User: The target is glucosamine inositolphosphorylceramide transferase 1 N-terminal domain-containing protein.

Target sequence: MDIFVTELWRIGIVQAPVQQIAAAGGIENFAIKWIEPDRPLCFLADPFGYWHEGRLYLFAEAYDYRTRHGDIVVFVLDEHFNVTEQRTVLSEPWHLSYPCVFQADGEIWMLPEGYKSGTLSLYRAVEFPWRWEKAPEFSFPCAAIDPSPFFTAGCWWMFYTPPAPKAARTSALMLARADTLFGPWENVSPRPVVQDKSGARMGGTPFICQGKLILPTQDCSKTYGGALQLLELSPDQLDNPVFTRGARLQAPASHAPFCDGLHTLSAAGEVTLIDTRRTLYGSLRRIGVDIRRALHKRMG

Starting minibinder sequence: GARERRRFFLRLLREDPAGFEREIRKLGRTGEEKAIAEKFVAHYRMLRRRGADDGELRFTAHYVMFFIEALELIRR

The two are predicted to dock like this:
């Protein structure tokens, strides 16, 4: 039992398209509908949206500190962004996060991150949004972290963070290309296309703004998931990408107590999905360590 | 059960500070366990001094339950 609760995340539905947030350079002045975890010791993170038949379906990591891993939950929203139904829709023996959902080739797909499994798996909706099955025809050469697909000019592209070495997990961005969604996937470069702890690991959906491709990336320079650094590149030059830094987005103090981190920015048409963090540590963290030490002595 | 005990400690944290300190201290039997109980007391007093929000009190209650569950395993 590991209950070192040091951070909690909640989900926000920002009442503006992602381009407007990028232009404003922040989230403070937008109306936001919040979805809070409904149980202590749990958090909700990594929101991704999919509009289906006039409704927004919000997929998220639902993490439980008691089990120490996350499952994927869906929230079915009404026209006012009230939750009408929620259900766990994907569970594995390993941690799941980053449930990117998208349409391709007449199907609806989910590409969650599960790097502890040793691979990357693509899931097909067999009964949207409830039932999902692995697509055996998909393969990827590594257990990609926060994999973010993008389709342009007849090609599939994958922005991802490599699972090794450990230091790369917060500082490296790779880019792969494939002719079809199922692969074969090949890196455009043998080295990271970005190597920068302040903005490399993906934190949401790639999106187009004024002809540029914009990547929400995590600024992990001070703390994991501390803020988002938008990176800009030409969608016409993905074989040899050149990045410039755009706006840096962070949770404002006015959103206290959830103002200690912001690590997902997902486009969902007319709205944008975010997650923000509150940090709970200090003496409680020390107490938890002492409890675990006392229990370990008994078990040893 | 466990839900009921968590609610009990949460009520103390919200409404009865002296009661919380008294009840948390009852949990420890060994020197190590009593030291943990005193850390809960110190944590709670810090929260009270700075005006803790209800979320911090709820997390404190869940750590109390972690302690209780650990003590039950230790004592079996």
């Amino acid at each position: 039992m590991d209950i070192f609760v040091t951070e909690l995340w909640r989900i926000g539905i920002v009442q503006a398209p992602v381009q407007q947030i990028a232009a404003a350079g922040g989230i403070e002045n937008f109306a936001i509908k919040w979805i809070e975890p409904d149980r202590p010791l749990c958090f909700l993170a990594d929101p991704f949206g999919y509009w289906h038949e006039g409704r927004l379906y919000l997929f998220a990591e639902a993490y439980d500190y008691r089990t120490r891993h996350g499952d994927i939950v869906v929230f079915v929203l009404d026209e006012h962004f009230n939750v009408t139904e929620q259900r766990t829709v994907l569970s594995e023996p390993w941690h799941l996060s980053y449930p990117c959902v998208f349409q391709a080739d007449g199907e609806i797909w989910m590409l969650p991150e599960g790097y502890k499994s040793g691979t990357l798996s693509l899931y097909r909706a067999v009964e949207f949004p409830w039932r999902w099955e692995k697509a055996p025809e998909f393969s990827f050469p590594c257990a990609a972290i926060d994999p973010s697909p993008f389709f342009t000019a007849g090609c599939w592209w994958m922005f991802y963070t490599p699972p090794a070495p450990k230091a790369a997990r917060t500082s490296a961005l790779m880019l792969a290309r494939a002719d079809t969604l199922f692969g074969p996937w090949e890196n455009v470069s043998p080295r990271p296309v970005v190597q920068d702890k302040s903005g490399a690991r993906m934190g949401g959906t790639p999106f187009i703004c004024q002809g540029k491709l914009i990547l929400p990336t995590q600024d992990c320079s001070k703390t994991y998931g501390g803020a988002l650094q938008l990176l800009e590149l030409s969608p016409d030059q993905l074989d040899n990408p050149v990045f410039t830094r755009g706006a840096r987005l962070q949770a404002p103090a006015s959103h206290a107590p959830f103002c200690d981190g912001l690590h997902t920015l997902s486009a969902a048409g007319e709205v944008t999905l975010i997650d923000t963090r509150r940090t709970l540590y200090g003496s409680l963290r020390r107490i938890g360590v002492d409890i675990r030490r006392a229990l370990h002595k008994r078990m040893g | 059960g466990a839900r009921e005990r968590r609610r009990f400690f949460l009520r103390l944290l919200r409404e009865d500070p002296a009661g919380f300190e008294r009840e948390i201290r009852k949990l420890g039997r060994t020197g190590e366990e009593k030291a943990i109980a005193e850390k809960f007391v110190a944590h709670y007093r810090m929260l009270r001094r700075r005006g803790a929000d209800d979320g911090e009190l709820r997390f404190t209650a869940h750590y109390v339950m972690f302690f209780i569950e650990a003590l039950e395993l230790i004592r079996r």

Model: All the structures and binding outcomes here are computational predictions, and none has been measured.

User: In the binder's fourth helix, Tyr63 rests against the target's Leu284 and Gly288, while Glu69 grazes the target's Met1. What should I expect from Tyr63Leu with Glu69Gly?

Model: Expect weaker binding, so the starting design remains the parent. The mutant has no reliable placement on the target from which to read contacts. Leucine removes an aromatic ring and glycine tends to loosen a helix, so either could be responsible.

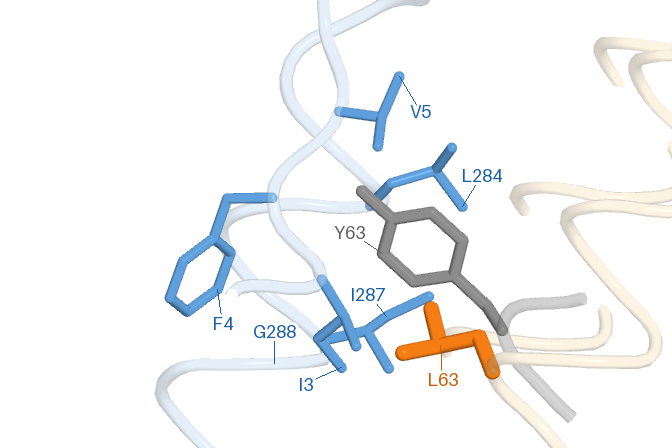
Tyr63Leu, with the old side chain in gray, the new one in orange, and target residues including Leu284, Ile287 and Gly288 in blue. The close-ups each come from a single predicted structure, whose polar contacts are dashed; some don't hold up in repeat predictions, and the text doesn't count them.

User: Gly51 lies in a binder loop and has no consistent contact with the target. Is the Gly51Lys mutant a weaker or stronger partner?

Model: Stronger, according to the prediction, and it becomes the parent. The lysine makes no lasting contact either, so the contacts do not explain the gain.

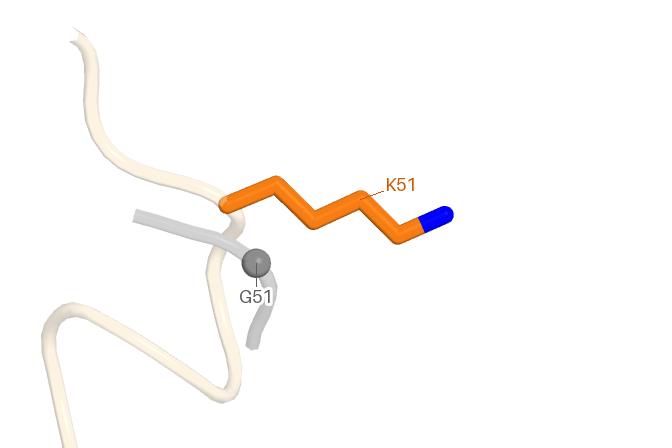
Gly51Lys, with no target residue near enough to be drawn.

User: In this parent's fourth helix, His62 touches the target's Pro40 and Leu41, Tyr63 its Leu41, Leu284 and Gly288, and Phe66 its Leu41 and Arg66. Does combining His62Asp, Tyr63Phe and Phe66Trp lose or gain affinity?

Model: It gains a great deal of predicted affinity, and all three substitutions carry forward. Asp62 keeps the same neighbors, and Phe63 retains the target's Leu41 and Leu284. Trp66 holds the old contacts while also reaching the target's Gly288, Ile291 and Arg292.

The larger ring plausibly helps by bridging the target's loops and helix, though no single substitution can be given the credit. Elsewhere, the binder's His43 now hydrogen-bonds to the backbone of target Ser283, and its Lys39 meets target Arg286.

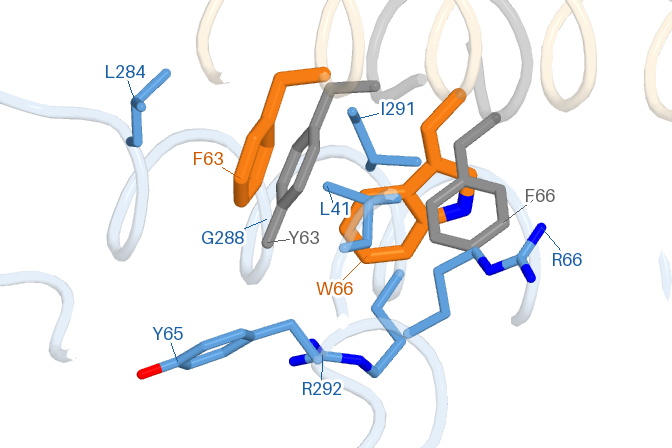
Phe66Trp and Tyr63Phe among target residues Leu41, Tyr65, Arg66, Leu284, Gly288, Ile291 and Arg292.

User: Besides making that hydrogen bond, His43 in the binder's third helix lies against the target's Gly282 and Leu284. A turn away, binder Leu47 brushes target Tyr281. Would His43Asn and Leu47Phe, with Trp66Leu at the bridging position, bind more weakly or more strongly than the parent?

Model: Much more weakly, by the prediction, so the parent stays. No dependable bound arrangement emerges. Shrinking positions 43 and 66 may remove support from two helices at once, although the added bulk at 47 could also contribute.

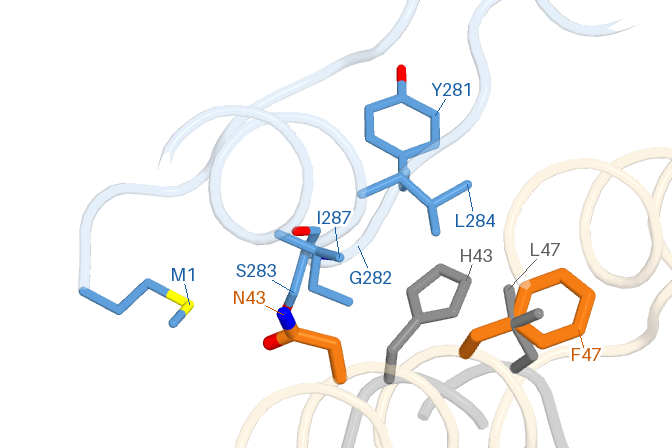
His43Asn and Leu47Phe, laid onto the parent's pose, near target residues including Tyr281, Gly282, Ser283 and Leu284.

User: The binder's loop residue Asp53 forms a salt bridge with target Arg278. Does Asp53Tyr, together with His43Gly at the site facing target residues 282 to 284, strengthen the binder's hold?

Model: No, modelled binding gets far weaker, and neither is kept. Gly43 only skims the target's Tyr281 and Ser283, while Tyr53 settles against its Pro257 and Phe258. Binder Glu56 picks up a salt bridge to target Arg278. The new contacts apparently cannot make up for losing the histidine's fit, the aspartate's charge, or both.

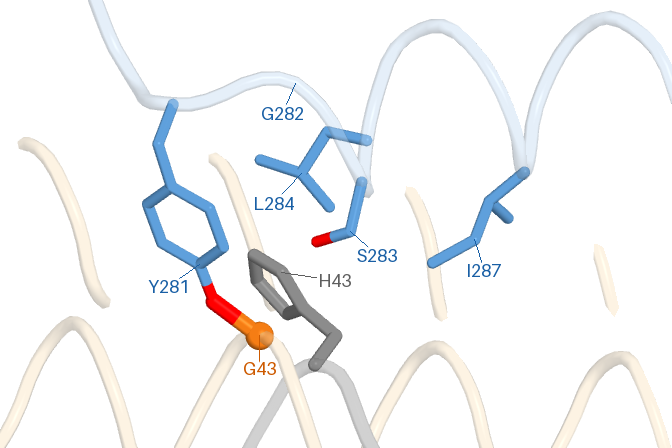
His43Gly beside target residues Tyr281, Gly282, Ser283, Leu284 and Ile287.

User: In the binder's fourth helix, Ala61 has no regular target contact, and Leu73 leans on target Leu295. What is your verdict on Ala61Leu with Leu73Gln: a help, a hindrance, or neither?

Model: A predicted help, and this mutant becomes the parent. Gln73 stays against target Leu295 and adds a backbone hydrogen bond with target Arg298. Farther away, binder Glu56 pairs with target Arg278, and binder Phe63 reaches target Tyr65. Leu61 still has no steady partner on the target. The added contacts suggest that the whole helix sits better, which either substitution might bring about.

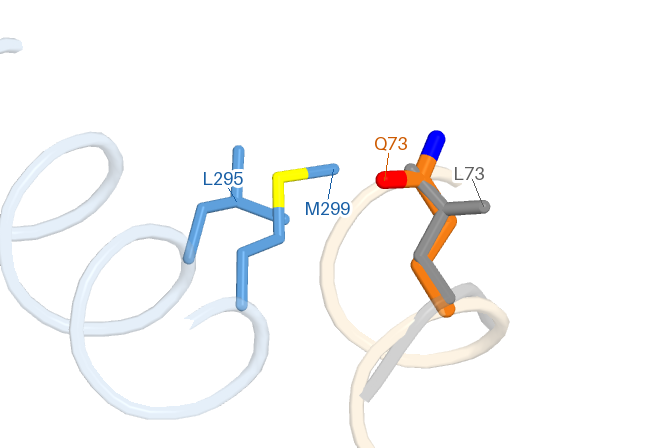
Leu73Gln beside target residues Leu295 and Met299.

User: Phe59, in the binder's fourth helix, nestles among the target's Thr6, Leu8, Tyr65, Leu280 and Leu284. Binder Phe63 touches target Leu41, Tyr65 and Leu284, and binder His43 still bonds to target Ser283. What should I expect from His43Tyr, Phe59Val and Phe63Gln together?

Model: Expect much weaker binding, leaving the parent unchanged. Tyr43 touches the target's Ser283 and Leu284 but lacks the hydrogen bond, and Val59 reaches only its Leu280 and Leu284. Gln63 bonds to the backbone of target Leu284 and meets Ile287, but gives up Leu41 and Tyr65. The likely cost is poorer coverage of a largely hydrophobic patch, perhaps compounded by the loss of the histidine.

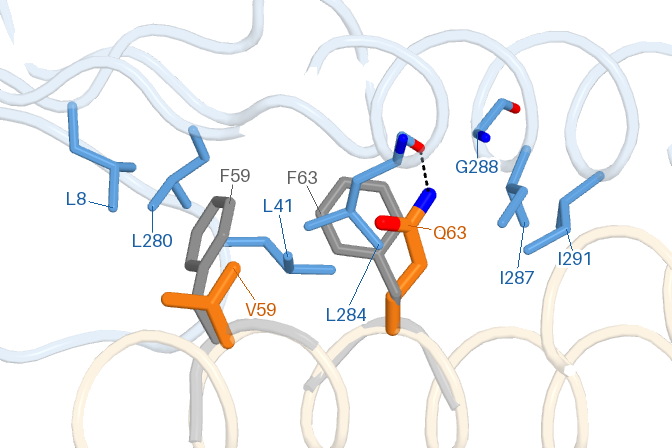
Phe59Val and Phe63Gln with target residues including Leu8, Leu41, Leu280, Leu284 and Ile287.

User: Phe40, in the binder's third helix, presses against target Ile287. Is the Phe40Tyr mutant a weaker or stronger partner?

Model: Far weaker, it appears from the prediction, so it is dropped. Tyr40 still touches target Ile287, and binder Lys39 slips off target Arg286, which hardly explains so large an effect. One possibility is that the added hydroxyl sits in nonpolar surroundings without a hydrogen-bond partner.

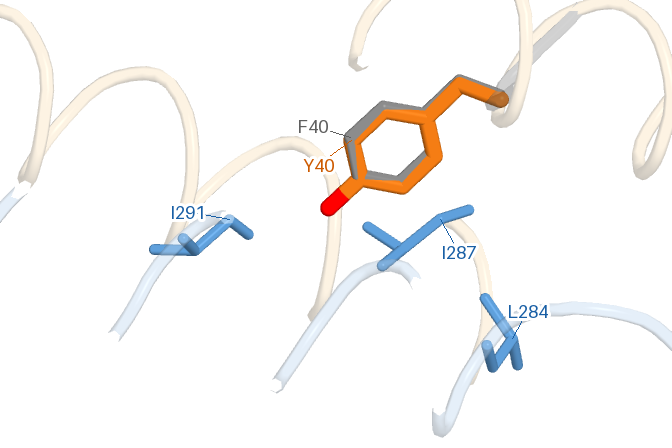
Phe40Tyr beside target residues Leu284, Ile287 and Ile291.

User: Late in the binder's fourth helix, Ala70 and Gln73 both touch target Leu295, and Gln73 has its backbone hydrogen bond with target Arg298. Does Ala70Val with Gln73Glu lose or gain affinity?

Model: Neither gain nor loss is predicted, and the parent stays. Both new residues touch target Leu295, and binder Val70 and Phe40 gain contact with target Ile291. The hydrogen bond at 73 disappears, as does the packing of binder Lys39 against target Arg286. These small gains and losses may cancel.

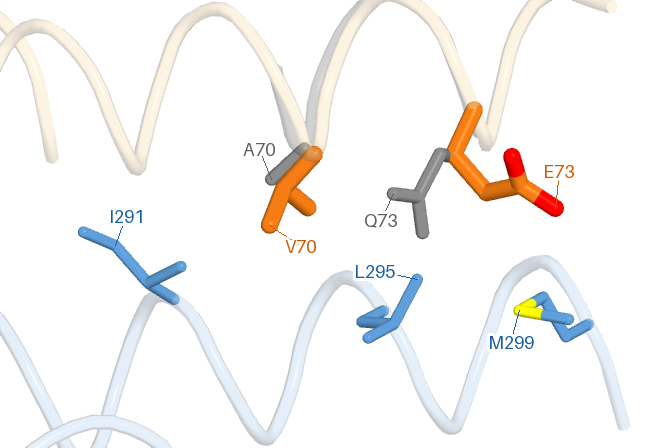
Ala70Val and Gln73Glu beside target residues Ile291, Leu295 and Met299.

User: Glu32, in the binder's third helix, touches target Ala294 and forms a salt bridge with target Lys297. Would Glu32Tyr, plus Ala70Tyr opposite target Leu295, bind more weakly or more strongly than the parent?

Model: Much more weakly, as modelled, so neither carries forward. Tyr32 trades the salt bridge for packing against target Asp290 and a hydrogen bond to its backbone. Tyr70 covers the target's Ala294 and Leu295, which lose contact with binder Ile74 and Gln73, respectively. Both the missing charge pair and crowding at 70 are plausible causes.

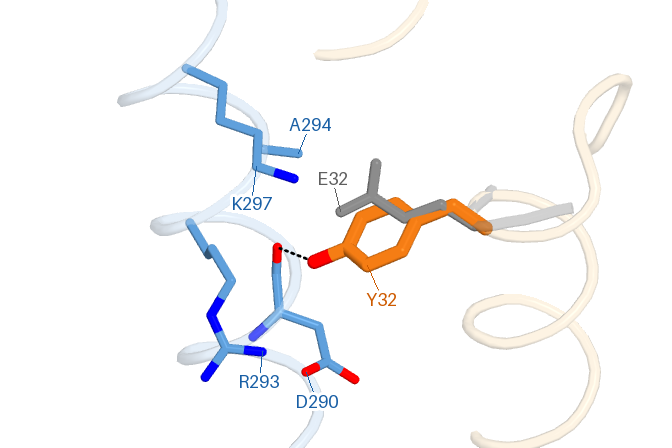
Glu32Tyr beside target residues Asp290, Arg293, Ala294 and Lys297.

User: Binder Ala70 is still the small residue against target Leu295. Is Ala70Leu alone a help, a hindrance, or neither?

Model: A hindrance to predicted binding, so alanine stays. Leu70 touches target Leu295 and binder Phe40 gains target Ile291, but binder Gln73 and Ile74 lose the same contacts as with Tyr70. Since the valine mutant is tolerated, there seems to be room for a little extra bulk, while longer side chains may push the end of the helix away.

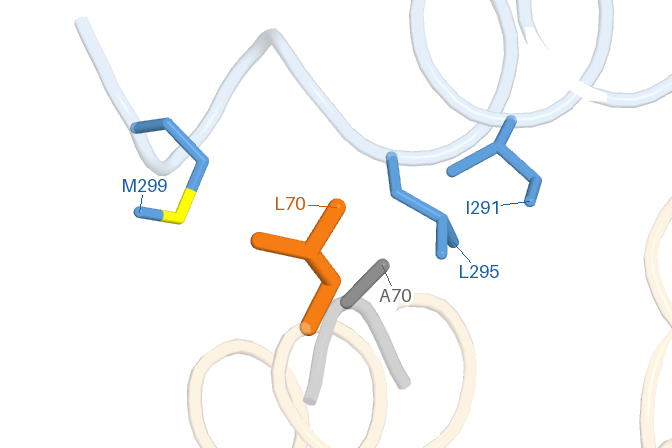
Ala70Leu beside target residues Ile291, Leu295 and Met299.

User: Binder Phe63 sits against the target's Leu41, Tyr65 and Leu284, while its neighbor Val64 has no persistent target contact. Does Phe63Trp with Val64Ile strengthen the hold?

Model: No, computed binding stays roughly where it is, and the parent is retained. Trp63 keeps those partners and adds the target's Arg285 and Gly288, while Ile64 remains uninvolved. However, binder His43 loses its hydrogen bond to target Ser283. Position 63 seems to accept a larger aromatic ring, with adjustments elsewhere perhaps offsetting the extra contact.

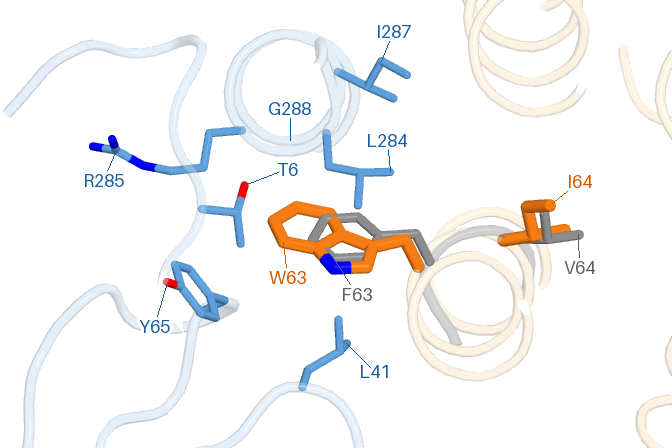
Phe63Trp and Val64Ile with target residues including Leu41, Tyr65, Leu284, Arg285 and Gly288.

User: Binder Phe59 contacts the target's strand residues Thr6, Leu8 and Leu280, as well as its Tyr65 and Leu284. What should I expect from Phe59Gly alone?

Model: Expect far weaker binding, so phenylalanine stays. Gly59 retains only a glancing contact with target Leu284. Along the same binder helix, Glu56 loses target Arg278, Phe63 loses target Tyr65, and Gln73 loses its hydrogen bond with target Arg298. This suggests that the ring anchors the helix, consistent with the poor showing of the mutant containing Val59. Glycine's flexibility may add to the damage.

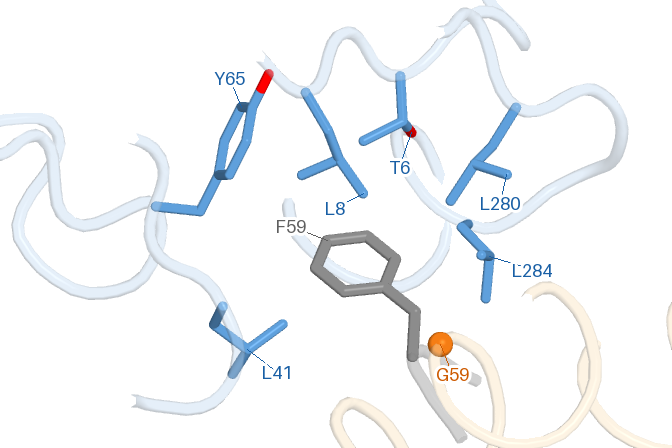
Phe59Gly among target residues Thr6, Leu8, Leu41, Tyr65, Leu280 and Leu284.

User: The binder's Asp53 and Glu69 form salt bridges with the target's Arg278 and Arg66, respectively, and Phe67 in its fourth helix rests on target Ile291. Does combining Asp53Tyr, Phe67Tyr and Glu69Arg lose or gain affinity?

Model: It suffers a large loss of predicted affinity and is set aside. Tyr53 scarcely reaches target Arg278, Tyr67 stays on target Ile291, and Arg69 places a positive charge beside target Arg66. Removing both salt bridges and introducing repulsion is a likely explanation, though the new hydroxyl at 67 may also matter.

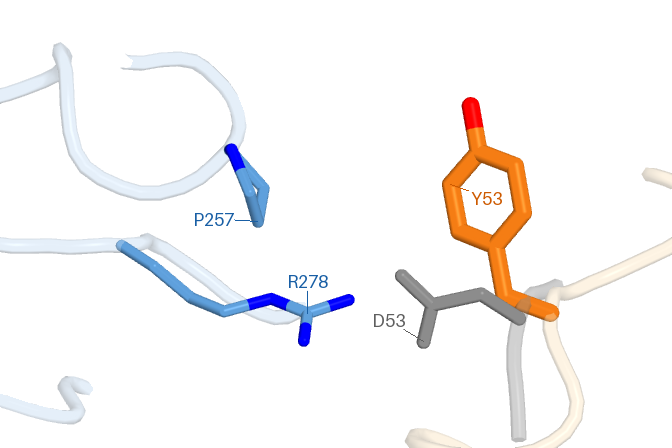
Asp53Tyr beside target residues Pro257 and Arg278.

User: Binder Asp62 touches the target's Pro40 and Leu41, Trp66 spans its Leu41, Arg66, Gly288, Ile291 and Arg292, and Phe67 meets its Ile291. Would Asp62Glu, Trp66Phe and Phe67Ile together bind more weakly or more strongly than the parent?

Model: Far more weakly, the prediction indicates, and the parent stands. The mutant cannot be placed on the target with any certainty. Each substitution preserves charge or hydrophobic character, so shape probably matters here. Losing the tryptophan's reach is one candidate, but the three effects cannot be separated.

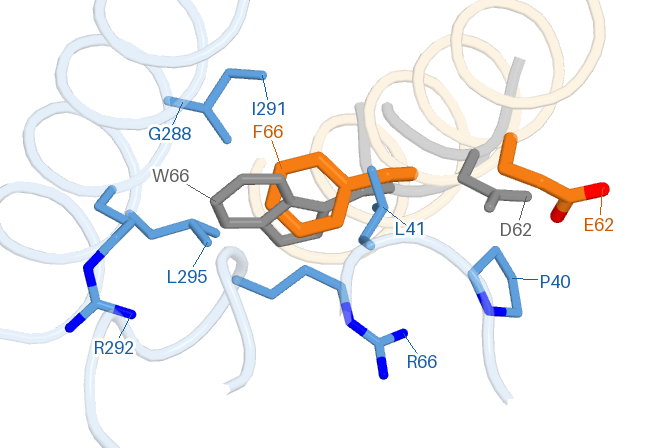
Trp66Phe and Asp62Glu with target residues including Pro40, Leu41, Arg66, Gly288, Ile291 and Arg292.

User: Which design comes out best overall?

Model: The one carrying Gly51Lys, Ala61Leu, His62Asp, Tyr63Phe, Phe66Trp and Leu73Gln. It is predicted to bind far better than the starting design, with a confidently modelled interface.

Final sequence: GARERRRFFLRLLREDPAGFEREIRKLGRTGEEKAIAEKFVAHYRMLRRRKADDGELRFTLDFVMWFIEALEQIRR

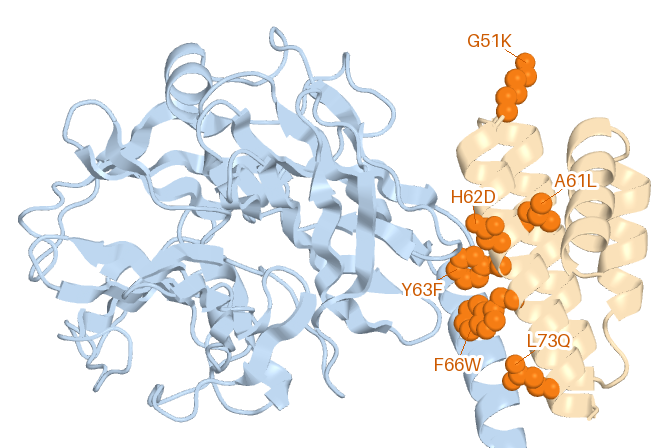
The whole final complex, with the target in pale blue, the binder in pale orange, and side chains that differ from the start as orange spheres.

User: What does this target want from a binder?

Model: The predictions favor an aromatic face on the binder's fourth helix. Phe59 has the clearest support, covering the target patch around Leu8, Leu280 and Leu284. They also favor phenylalanine or tryptophan at 63, and tryptophan at 66 to reach from target Leu41 to Ile291, although that evidence comes from combined substitutions. On the binder's third helix, they favor Phe40 against target Ile287 and probably His43 beside target Ser283.

Around this core, the favored design sets acidic side chains opposite basic ones: binder Glu32 with target Lys297, Asp53 and Glu56 with target Arg278, and Glu69 with target Arg66. Near target Leu295, it has a small residue at 70 and glutamine at 73. Binder Lys51 is favored too, for reasons the contacts do not reveal.

The predictions argue against removing the ring at binder position 59, adding a hydroxyl at 40, or placing anything as long as leucine at 70. With less certainty about individual causes, they also discourage replacing His43, shrinking Trp66, using a nonaromatic residue at 63, or giving up the acidic residues that pair with the target's positive charges.